# Side-chain swaps in a nanobody against a fimbrial regulatory protein

The target is the plasmid-encoded fimbriae regulation protein of Enterobacterales.

Target sequence: MMLNRKDADYYLGKEIMLARIRRGALIPAKVNEEHFWLLIGISSIHSEKIIQALRDYLVFGVSRKDVCERYEVNNGYFSTSLNRLSRISQAAAQMVVYYS

Starting nanobody, numbered sequentially along the chain: QVQLQESGGGLVQAGGSLRLSCAASGRLPINYIVGWYRQAPGKEREFVATILGFRLTYYADSVKGRFTISRDNAKNTVYLQMNSLKPEDTAVYYCAAGRYNALGILLRDESAFDYWGQGTQVTVSS

Folding the sequences together gives this model.
Amino acid sequence: MMLNRKDADYYLGKEIMLARIRRGALIPAKVNEEHFWLLIGISSIHSEKIIQALRDYLVFGVSRKDVCERYEVNNGYFSTSLNRLSRISQAAAQMVVYYS
Amino acid sequence: QVQLQESGGGLVQAGGSLRLSCAASGRLPINYIVGWYRQAPGKEREFVATILGFRLTYYADSVKGRFTISRDNAKNTVYLQMNSLKPEDTAVYYCAAGRYNALGILLRDESAFDYWGQGTQVTVSS
């Protein structure tokens, strides 16, 4: 049974996304809310505005433009904060082997 | 600074229900964890329930399935709905709040809480 090109592209796209998630990538709309709060808890991010923006973006999939407008967060600050959370997630993903 | 005031305590027969309220004097940000603890006479204060981000809830095993914590941001109030009450639920119930901090002081540790209410007595008669 041979997959056509559309099917093969779809499965490759899913495998790439899953591999990124396993390495700790934070995909918008795909982050579990409890997971988000665990990341926040170890991040030292304390600003309510940025926390609300990151939560709506990562957990609920509200667009980057809309969360920055909604919470009055500078776009550069949002990018920096998102990067910080992503790096923490990547570090946490590498630690999993020592806890399982 | 936030001040917390519990209300809704009282005397109730076993199997009954009560709803406790915890009113905050000011707005509690989304990254504040709010919880309920209780202390029976002669015992250490124990964890009952916490809520983070309006949706993440955690319960002590002894109350799971019977108690429900919720938070109303518009009213600046956290609730503890207590159903199927038992005599062993008799205690002073305290509301507590604090900023959720690093290293996962994860919803159960009293040291996470900077603000405590005065307590409200719940007495469950058999």
């Amino acid at each position: 049974m041979m997959l056509n090109r559309k099917d093969a592209d779809y499965y490759l796209g899913k495998e790439i996304m899953l591999a990124r998630i396993r390495r700790g990538a934070l995909i918008p709309a795909k982050v579990n809310e409890e997971h988000f709060w665990l990341l926040i808890g170890i991040s030292s991010i304390h600003s309510e505005k940025i926390i609300q923006a990151l939560r709506d973006y990562l957990v609920f999939g509200v667009s980057r433009k809309d969360v920055c407008e909604r919470y009055e967060v500078n776009n550069g600050y949002f990018s920096t904060s998102l990067n910080r959370l992503s790096r923490i997630s990547q570090a946490a993903a590498q630690m999993v082997v020592y806890y399982s | 600074q936030v001040q917390l005031q519990e209300s809704g305590g009282g005397l109730v027969q076993a199997g009954g229900s009560l709803r406790l309220s915890c009113a905050a004097s000011g707005r509690l940000p989304i990254n504040y964890i709010v919880g309920w603890y209780r202390q029976a006479p002669g015992k250490e204060r124990e964890f009952v329930a916490t809520i983070l981000g309006f949706r993440l809830t955690y319960y002590a095993d002894s109350v799971k399935g019977r108690f429900t914590i919720s938070r109303d941001n518009a009213k600046n109030t956290v609730y503890l709905q207590m159903n199927s009450l038992k005599p062993e639920d008799t205690a002073v119930y305290y509301c507590a709040a604090g900023r959720y901090n690093a290293l996962g002081i994860l919803l159960r540790d009293e040291s996470a809480f900077d603000y405590w209410g005065q307590g409200t007595q719940v007495t469950v008669s058999s």

All structures and effects on binding described here are computed predictions, not measurements.

1. Ile30Arg replaces a residue in the binder's first recognition loop, CDR1, that lies against target Trp37, Glu48, Gln52 and Arg55 and hydrogen-bonds to Glu48 through its backbone. Of the variant and the starting design, which serves as the baseline, the better predicted binder is by far the baseline. The variant cannot be placed reliably. A positive charge probably suits neither the tryptophan surface nor the neighbouring target Arg55.

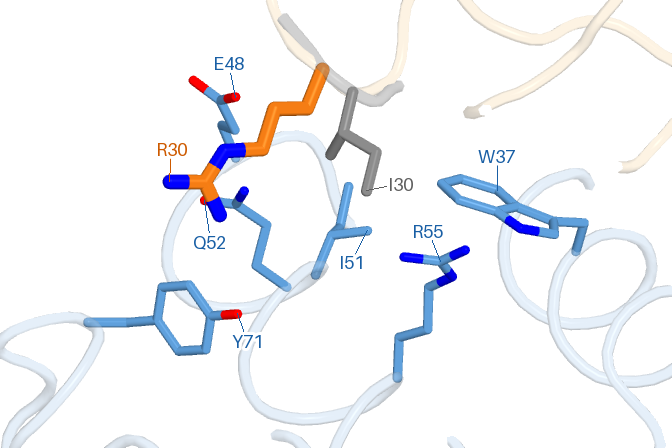
Ile30Arg is overlaid on the earlier pose, with the old side chain gray, the new one orange, and target residues including Trp37, Glu48 and Arg55 blue. Throughout, dashed lines are the polar contacts of just the one model drawn; the text counts only contacts that most of the models share.

2. Pro29Leu changes the adjacent CDR1 residue, which rests on target Glu48. In a phrase, the prediction is far worse. No dependable pose emerges, so contacts cannot explain the loss, but proline restricts the backbone and may hold this loop in shape.

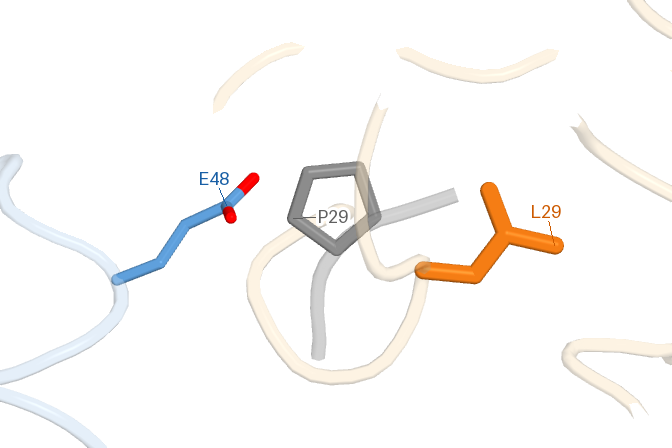
Pro29Leu is shown beside target Glu48.

3. Phe54Asp in CDR2 comes with Ala102Ile and Leu107Ser in CDR3. Of the old residues, only Ala102 has a steady contact, a hydrogen bond between its backbone and that of target Gly41. Through these swaps predicted affinity rises, and all three enter the baseline. Asp54 forms a salt bridge with target Arg55, although it sits near the like charge of target Glu33. Ile102 trades the hydrogen bond for packing against target Leu38 and Gly41, while Ser107 makes no lasting contact. Either the charge pair or the added nonpolar contact could account for the gain.

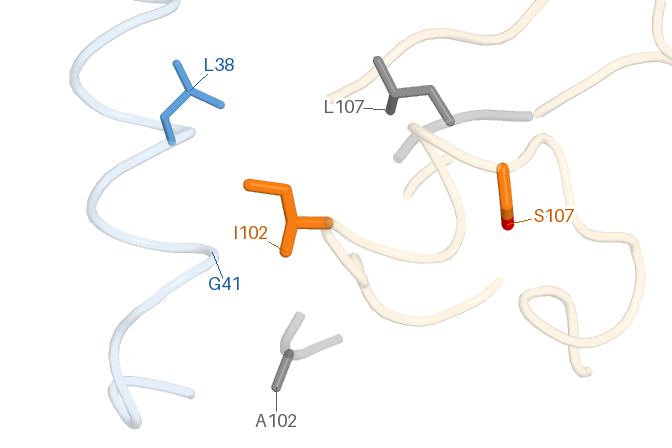
Ala102Ile and Leu107Ser are shown with target Leu38 and Gly41.

4. Ile30Gln puts an amide where isoleucine meets target Trp37, Glu48 and Gln52. The sequence containing it is predicted to bind far more loosely, and no trustworthy pose is found. Since glutamine is uncharged, the fault it shares with arginine is probably polarity at a site that favors a hydrophobic group.

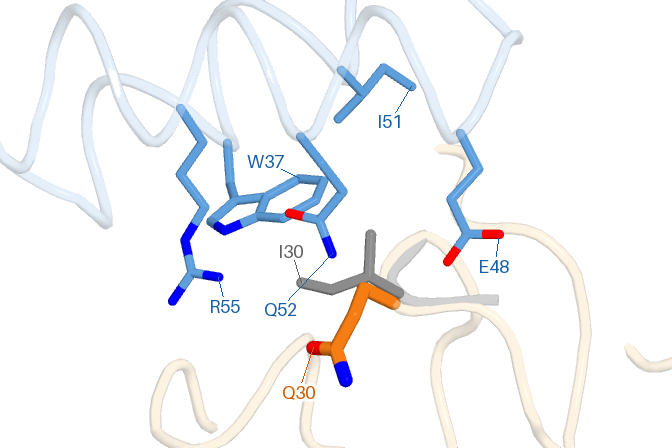
Ile30Gln is shown among target Trp37, Glu48, Ile51, Gln52 and Arg55.

5. Arg27Tyr, Pro29Val and Tyr100Phe are made together. Arg27 forms a salt bridge with target Glu48, which Pro29 also touches. In CDR3, Tyr100 lies against target Trp37 and Gly41 and hydrogen-bonds to the Trp37 backbone. The variant is a far worse predicted binder than the baseline, and its position on the target is uncertain. Losing the proline is a plausible cause, given trial 2, but the blame cannot be divided.

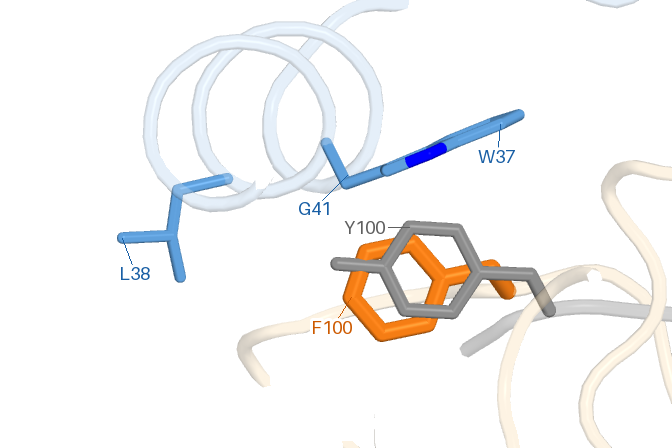
Tyr100Phe, one of the three swaps, is shown with target Trp37, Leu38 and Gly41.

6. Tyr100Phe alone removes the hydroxyl that bonds to the backbone of target Trp37. Once it is made, the binder is expected to bind more loosely. The ring still meets target Trp37 and Gly41, and binder Arg99 now reaches target His46. In this baseline, those contacts apparently do not make up for the missing hydrogen bond.

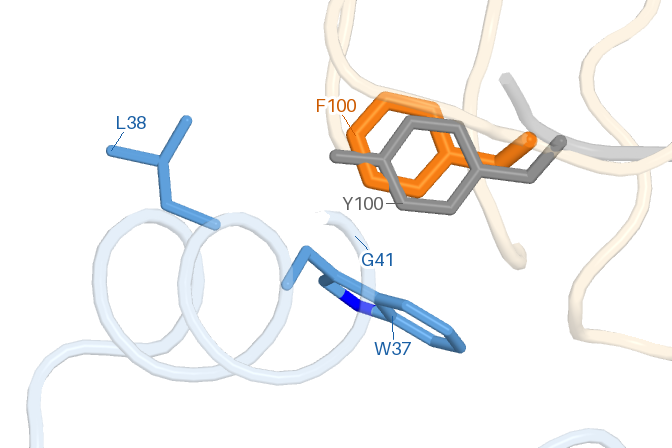
Tyr100Phe is shown against target Trp37, Leu38 and Gly41.

7. Asn31Ser shortens a CDR1 residue that touches target Trp37 and Ile51 and hydrogen-bonds to the backbone of target His46. Of the two designs, the baseline is the better predicted binder. Serine keeps the Trp37 contact and bonds to target Glu48, but loses Ile51 and His46. It seems too short to span the site as asparagine does.

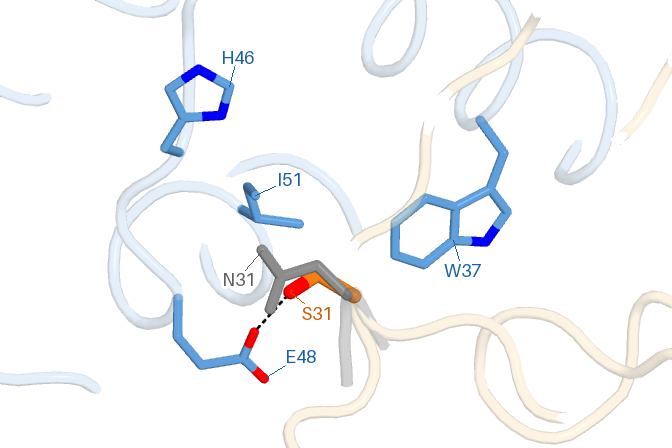
Asn31Ser is shown with target Trp37, His46, Glu48 and Ile51.

8. Asn31Ile puts a nonpolar group of similar size into the same spot between target Trp37, His46 and Ile51. In a word, the prediction is worse. Isoleucine retains only Ile51, although binder Arg99 picks up a hydrogen bond to the His46 backbone. Together with trial 7, this suggests that both the reach and the polarity of the amide matter.

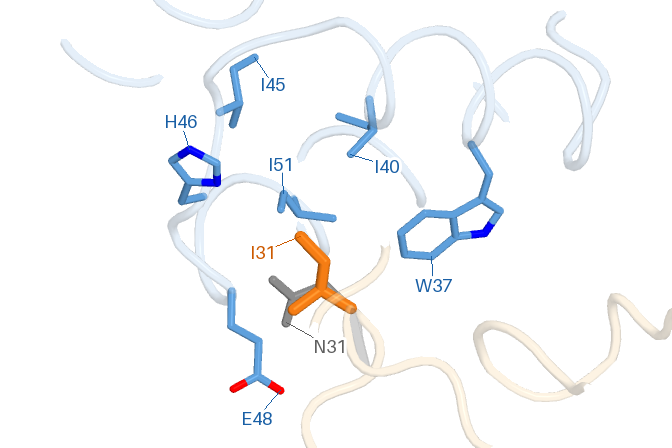
Asn31Ile is shown amid target residues including Trp37, His46 and Ile51.

9. Asn31Ser returns with Tyr58Trp and Tyr100Ala. Asn31 and Tyr100 both lean on target Trp37, while Tyr58 in CDR2 only grazes target Glu34. With these swaps, computed affinity falls. Ser31 touches target Trp37 and Ile51 and bonds to Glu48, Trp58 finds no steady partner, and Ala100 hardly reaches target Gly41. Binder Ile102 leaves target Leu38 and Gly41, and binder Ile105 meets Leu38 instead. Losing the ring at 100 and the amide at 31 probably contributes, though neither is isolated here.

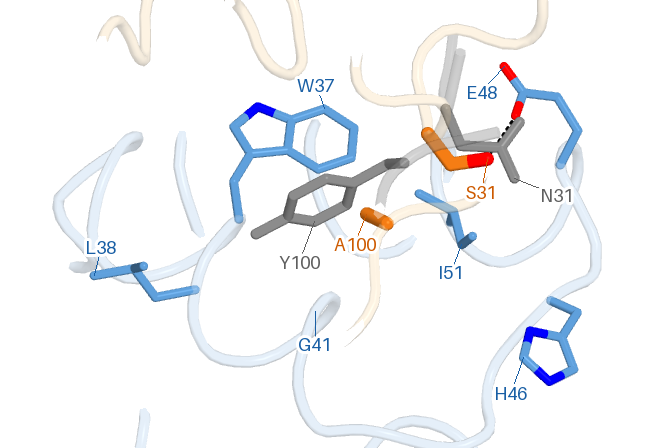
Asn31Ser and Tyr100Ala are shown with target residues including Trp37, Gly41 and Glu48.

10. Arg27Asn removes the CDR1 charge that pairs with target Glu48. The resulting sequence is predicted to bind more loosely. Asparagine, shorter and neutral, only brushes the glutamate, which suggests that the salt bridge is worth keeping.

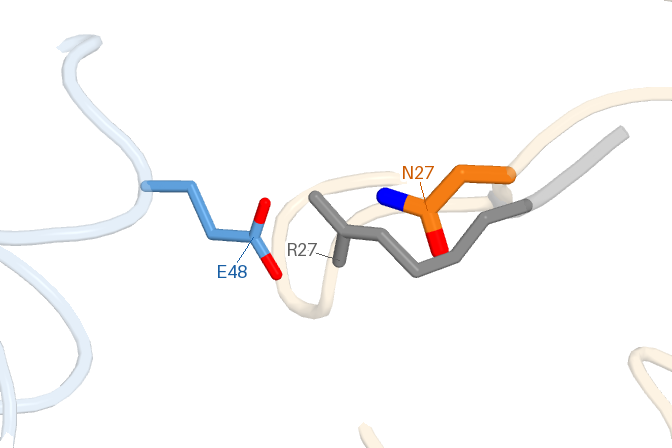
Arg27Asn is shown next to target Glu48.

11. Ile30Phe sets an aromatic ring where isoleucine touches target Trp37, Glu48 and Gln52. The variant is a better predicted binder and becomes the baseline. Phe30 keeps those contacts and the backbone hydrogen bond to Glu48, and also reaches target Arg55. The larger hydrophobic face probably fills the site more fully, enough to outweigh the loss of a salt bridge between the binder's own Arg55 and target Glu33.

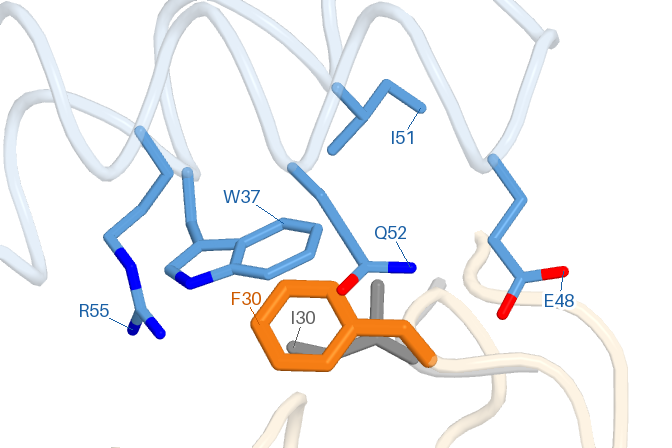
Ile30Phe is shown among target Trp37, Glu48, Ile51, Gln52 and Arg55.

12. Tyr100Phe is tried with Phe30 present, again removing the hydroxyl bonded to the backbone of target Trp37. With the swap in place, the binder is expected to bind about as before, and the baseline keeps tyrosine. Phe100 touches target Ile40 as well as Trp37 and Gly41. That extra packing, absent in trial 6, may offset the lost bond, so the hydroxyl's value seems to depend on the rest of the interface.

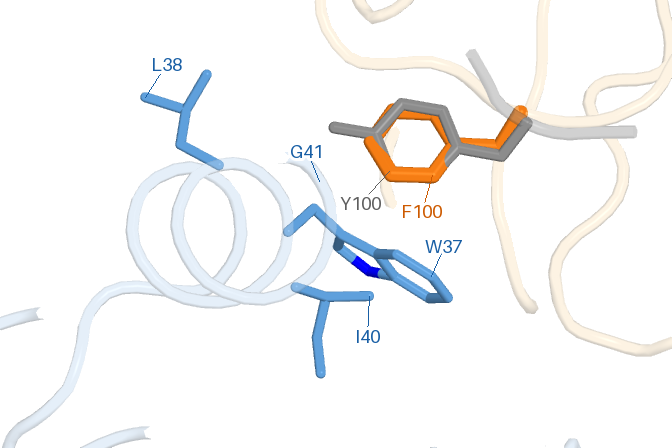
Tyr100Phe is shown with target Trp37, Leu38, Ile40 and Gly41.

13. Tyr58Phe removes a CDR2 hydroxyl that, in this baseline, hydrogen-bonds to target Glu34. Neither design is clearly the better predicted binder, so Tyr58 stays. The phenyl ring rests against Glu34 instead. The bond may be worth little because water can satisfy the glutamate about equally well.

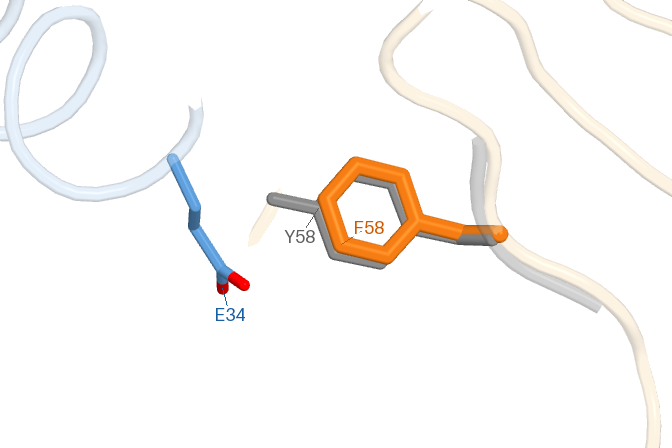
Tyr58Phe is shown beside target Glu34.

14. Leu52Ile moves the branch point of a CDR2 side chain lying on target Trp37. In a word, the prediction is better, and Ile52 joins the baseline. It still touches Trp37, while binder Tyr100 gains contact with target Ile40. The contacts say little about why, but branching nearer the backbone may let neighbouring residues settle more closely around the tryptophan.

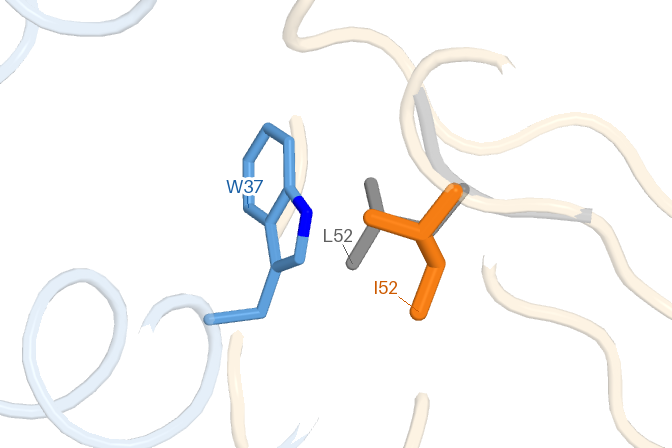
Leu52Ile is shown against target Trp37.

15. Pro29Glu, Phe30Gly and Arg55Lys change the binder together. Pro29 touches target Glu48, Phe30 spans target Trp37, Glu48, Ile51, Gln52 and Arg55, and binder Arg55 lies along target Glu33 and Phe60. Predicted affinity falls steeply, and the variant has no reliable placement. Glycine removes the ring and loosens the loop, while glutamate may repel target Glu48. These are likely causes, but the swaps cannot be judged separately.

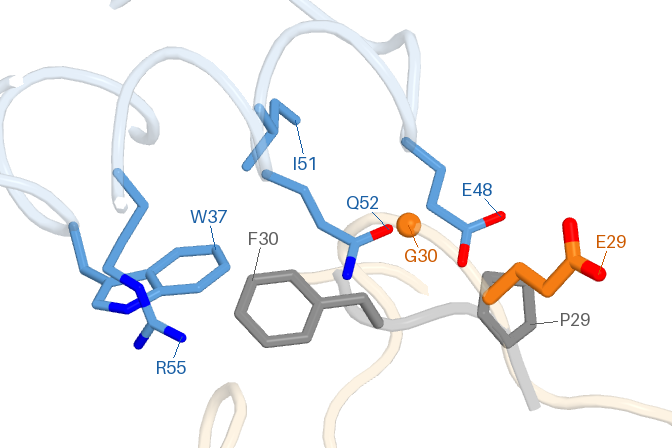
Phe30Gly and Pro29Glu are overlaid on the earlier pose near target Trp37, Glu48, Ile51, Gln52 and Arg55.

16. Tyr100Leu replaces the aromatic residue that covers target Trp37, Ile40 and Gly41 and bonds to the Trp37 backbone. This sequence is predicted to bind more loosely. Leucine touches the same residues without the bond, and binder Ile102 gains target Ile42. However, binder Pro29 and Asn31 lose target Glu48, and Phe30 loses target Ile51. A flat ring at 100 may therefore help seat CDR1 as well.

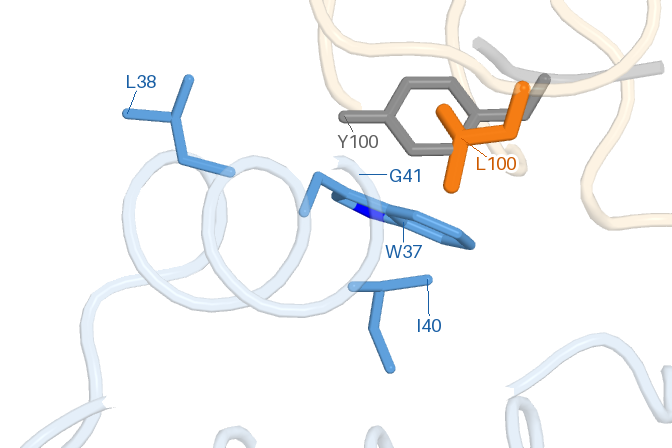
Tyr100Leu is shown with target Trp37, Leu38, Ile40 and Gly41.

17. Phe30Ile restores the original residue where the ring contacts target Trp37, Glu48, Ile51, Gln52 and Arg55. The variant is a worse predicted binder than the baseline. Ile30 holds only Glu48 and Gln52, and binder Asn31 slips off Trp37 and Glu48. Gains elsewhere, including the salt bridge from binder Arg55 to target Glu33, do not compensate. As in trial 11, filling this site appears to matter more than that charge pair.

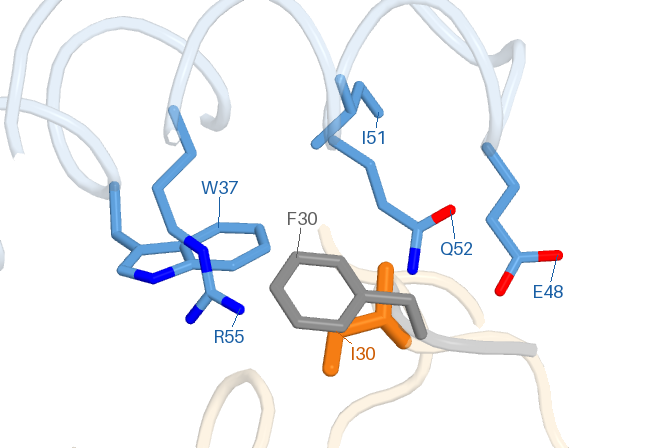
Phe30Ile is shown among target Trp37, Glu48, Ile51, Gln52 and Arg55.

18. Leu56Tyr enlarges a CDR2 residue that sits against target Glu34 and Trp37. Once it is made, the binder is expected to bind more loosely. Tyrosine keeps both partners, but binder Tyr58 loses its hydrogen bond to Glu34, Phe30 loses target Ile51, and Asn31 loses target Glu48. The added bulk probably nudges the binder out of its closest fit.

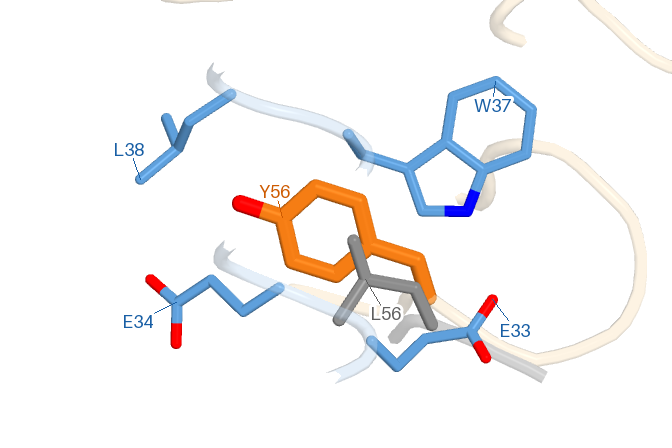
Leu56Tyr is shown with target Glu33, Glu34, Trp37 and Leu38.

The best design overall carries Ile30Phe, Leu52Ile, Phe54Asp, Ala102Ile and Leu107Ser. It is predicted to bind far better than the start, with moderate confidence in the modelled interface.

Final sequence: QVQLQESGGGLVQAGGSLRLSCAASGRLPFNYIVGWYRQAPGKEREFVATIIGDRLTYYADSVKGRFTISRDNAKNTVYLQMNSLKPEDTAVYYCAAGRYNILGILSRDESAFDYWGQGTQVTVSS

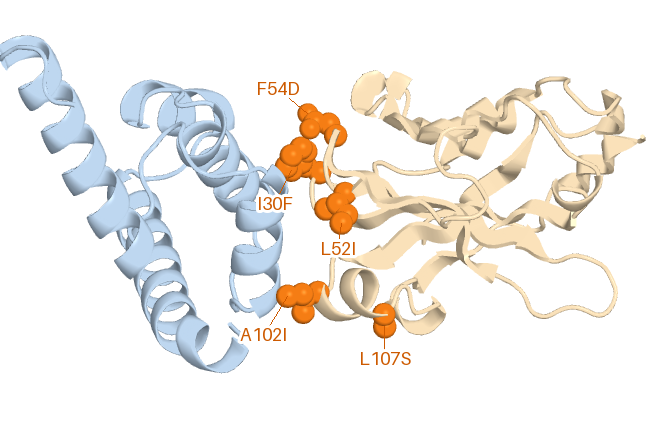
The final complex is shown with the target pale blue, the binder pale orange, and side chains that differ from the start as orange spheres.

The predictions favor a binder that surrounds target Trp37 with all three loops and holds target Glu48 with CDR1. In that loop they favor a long positive side chain at 27, proline at 29, a large hydrophobic ring at 30, and asparagine at 31 to reach the backbone of target His46. In CDR2, aliphatic Ile52 and Leu56 suit the tryptophan, while either tyrosine or phenylalanine serves at 58. In CDR3, position 100 prefers an aromatic ring, with tyrosine the safer choice. Asp54 facing target Arg55 and Ile102 against target Leu38 are supported only as part of a combined change.

The predictions weigh most heavily against polar or charged residues at binder position 30 and against replacing Pro29. They also disfavor giving up the charge at 27, the amide at 31 or the ring at 100, and adding bulk at 56.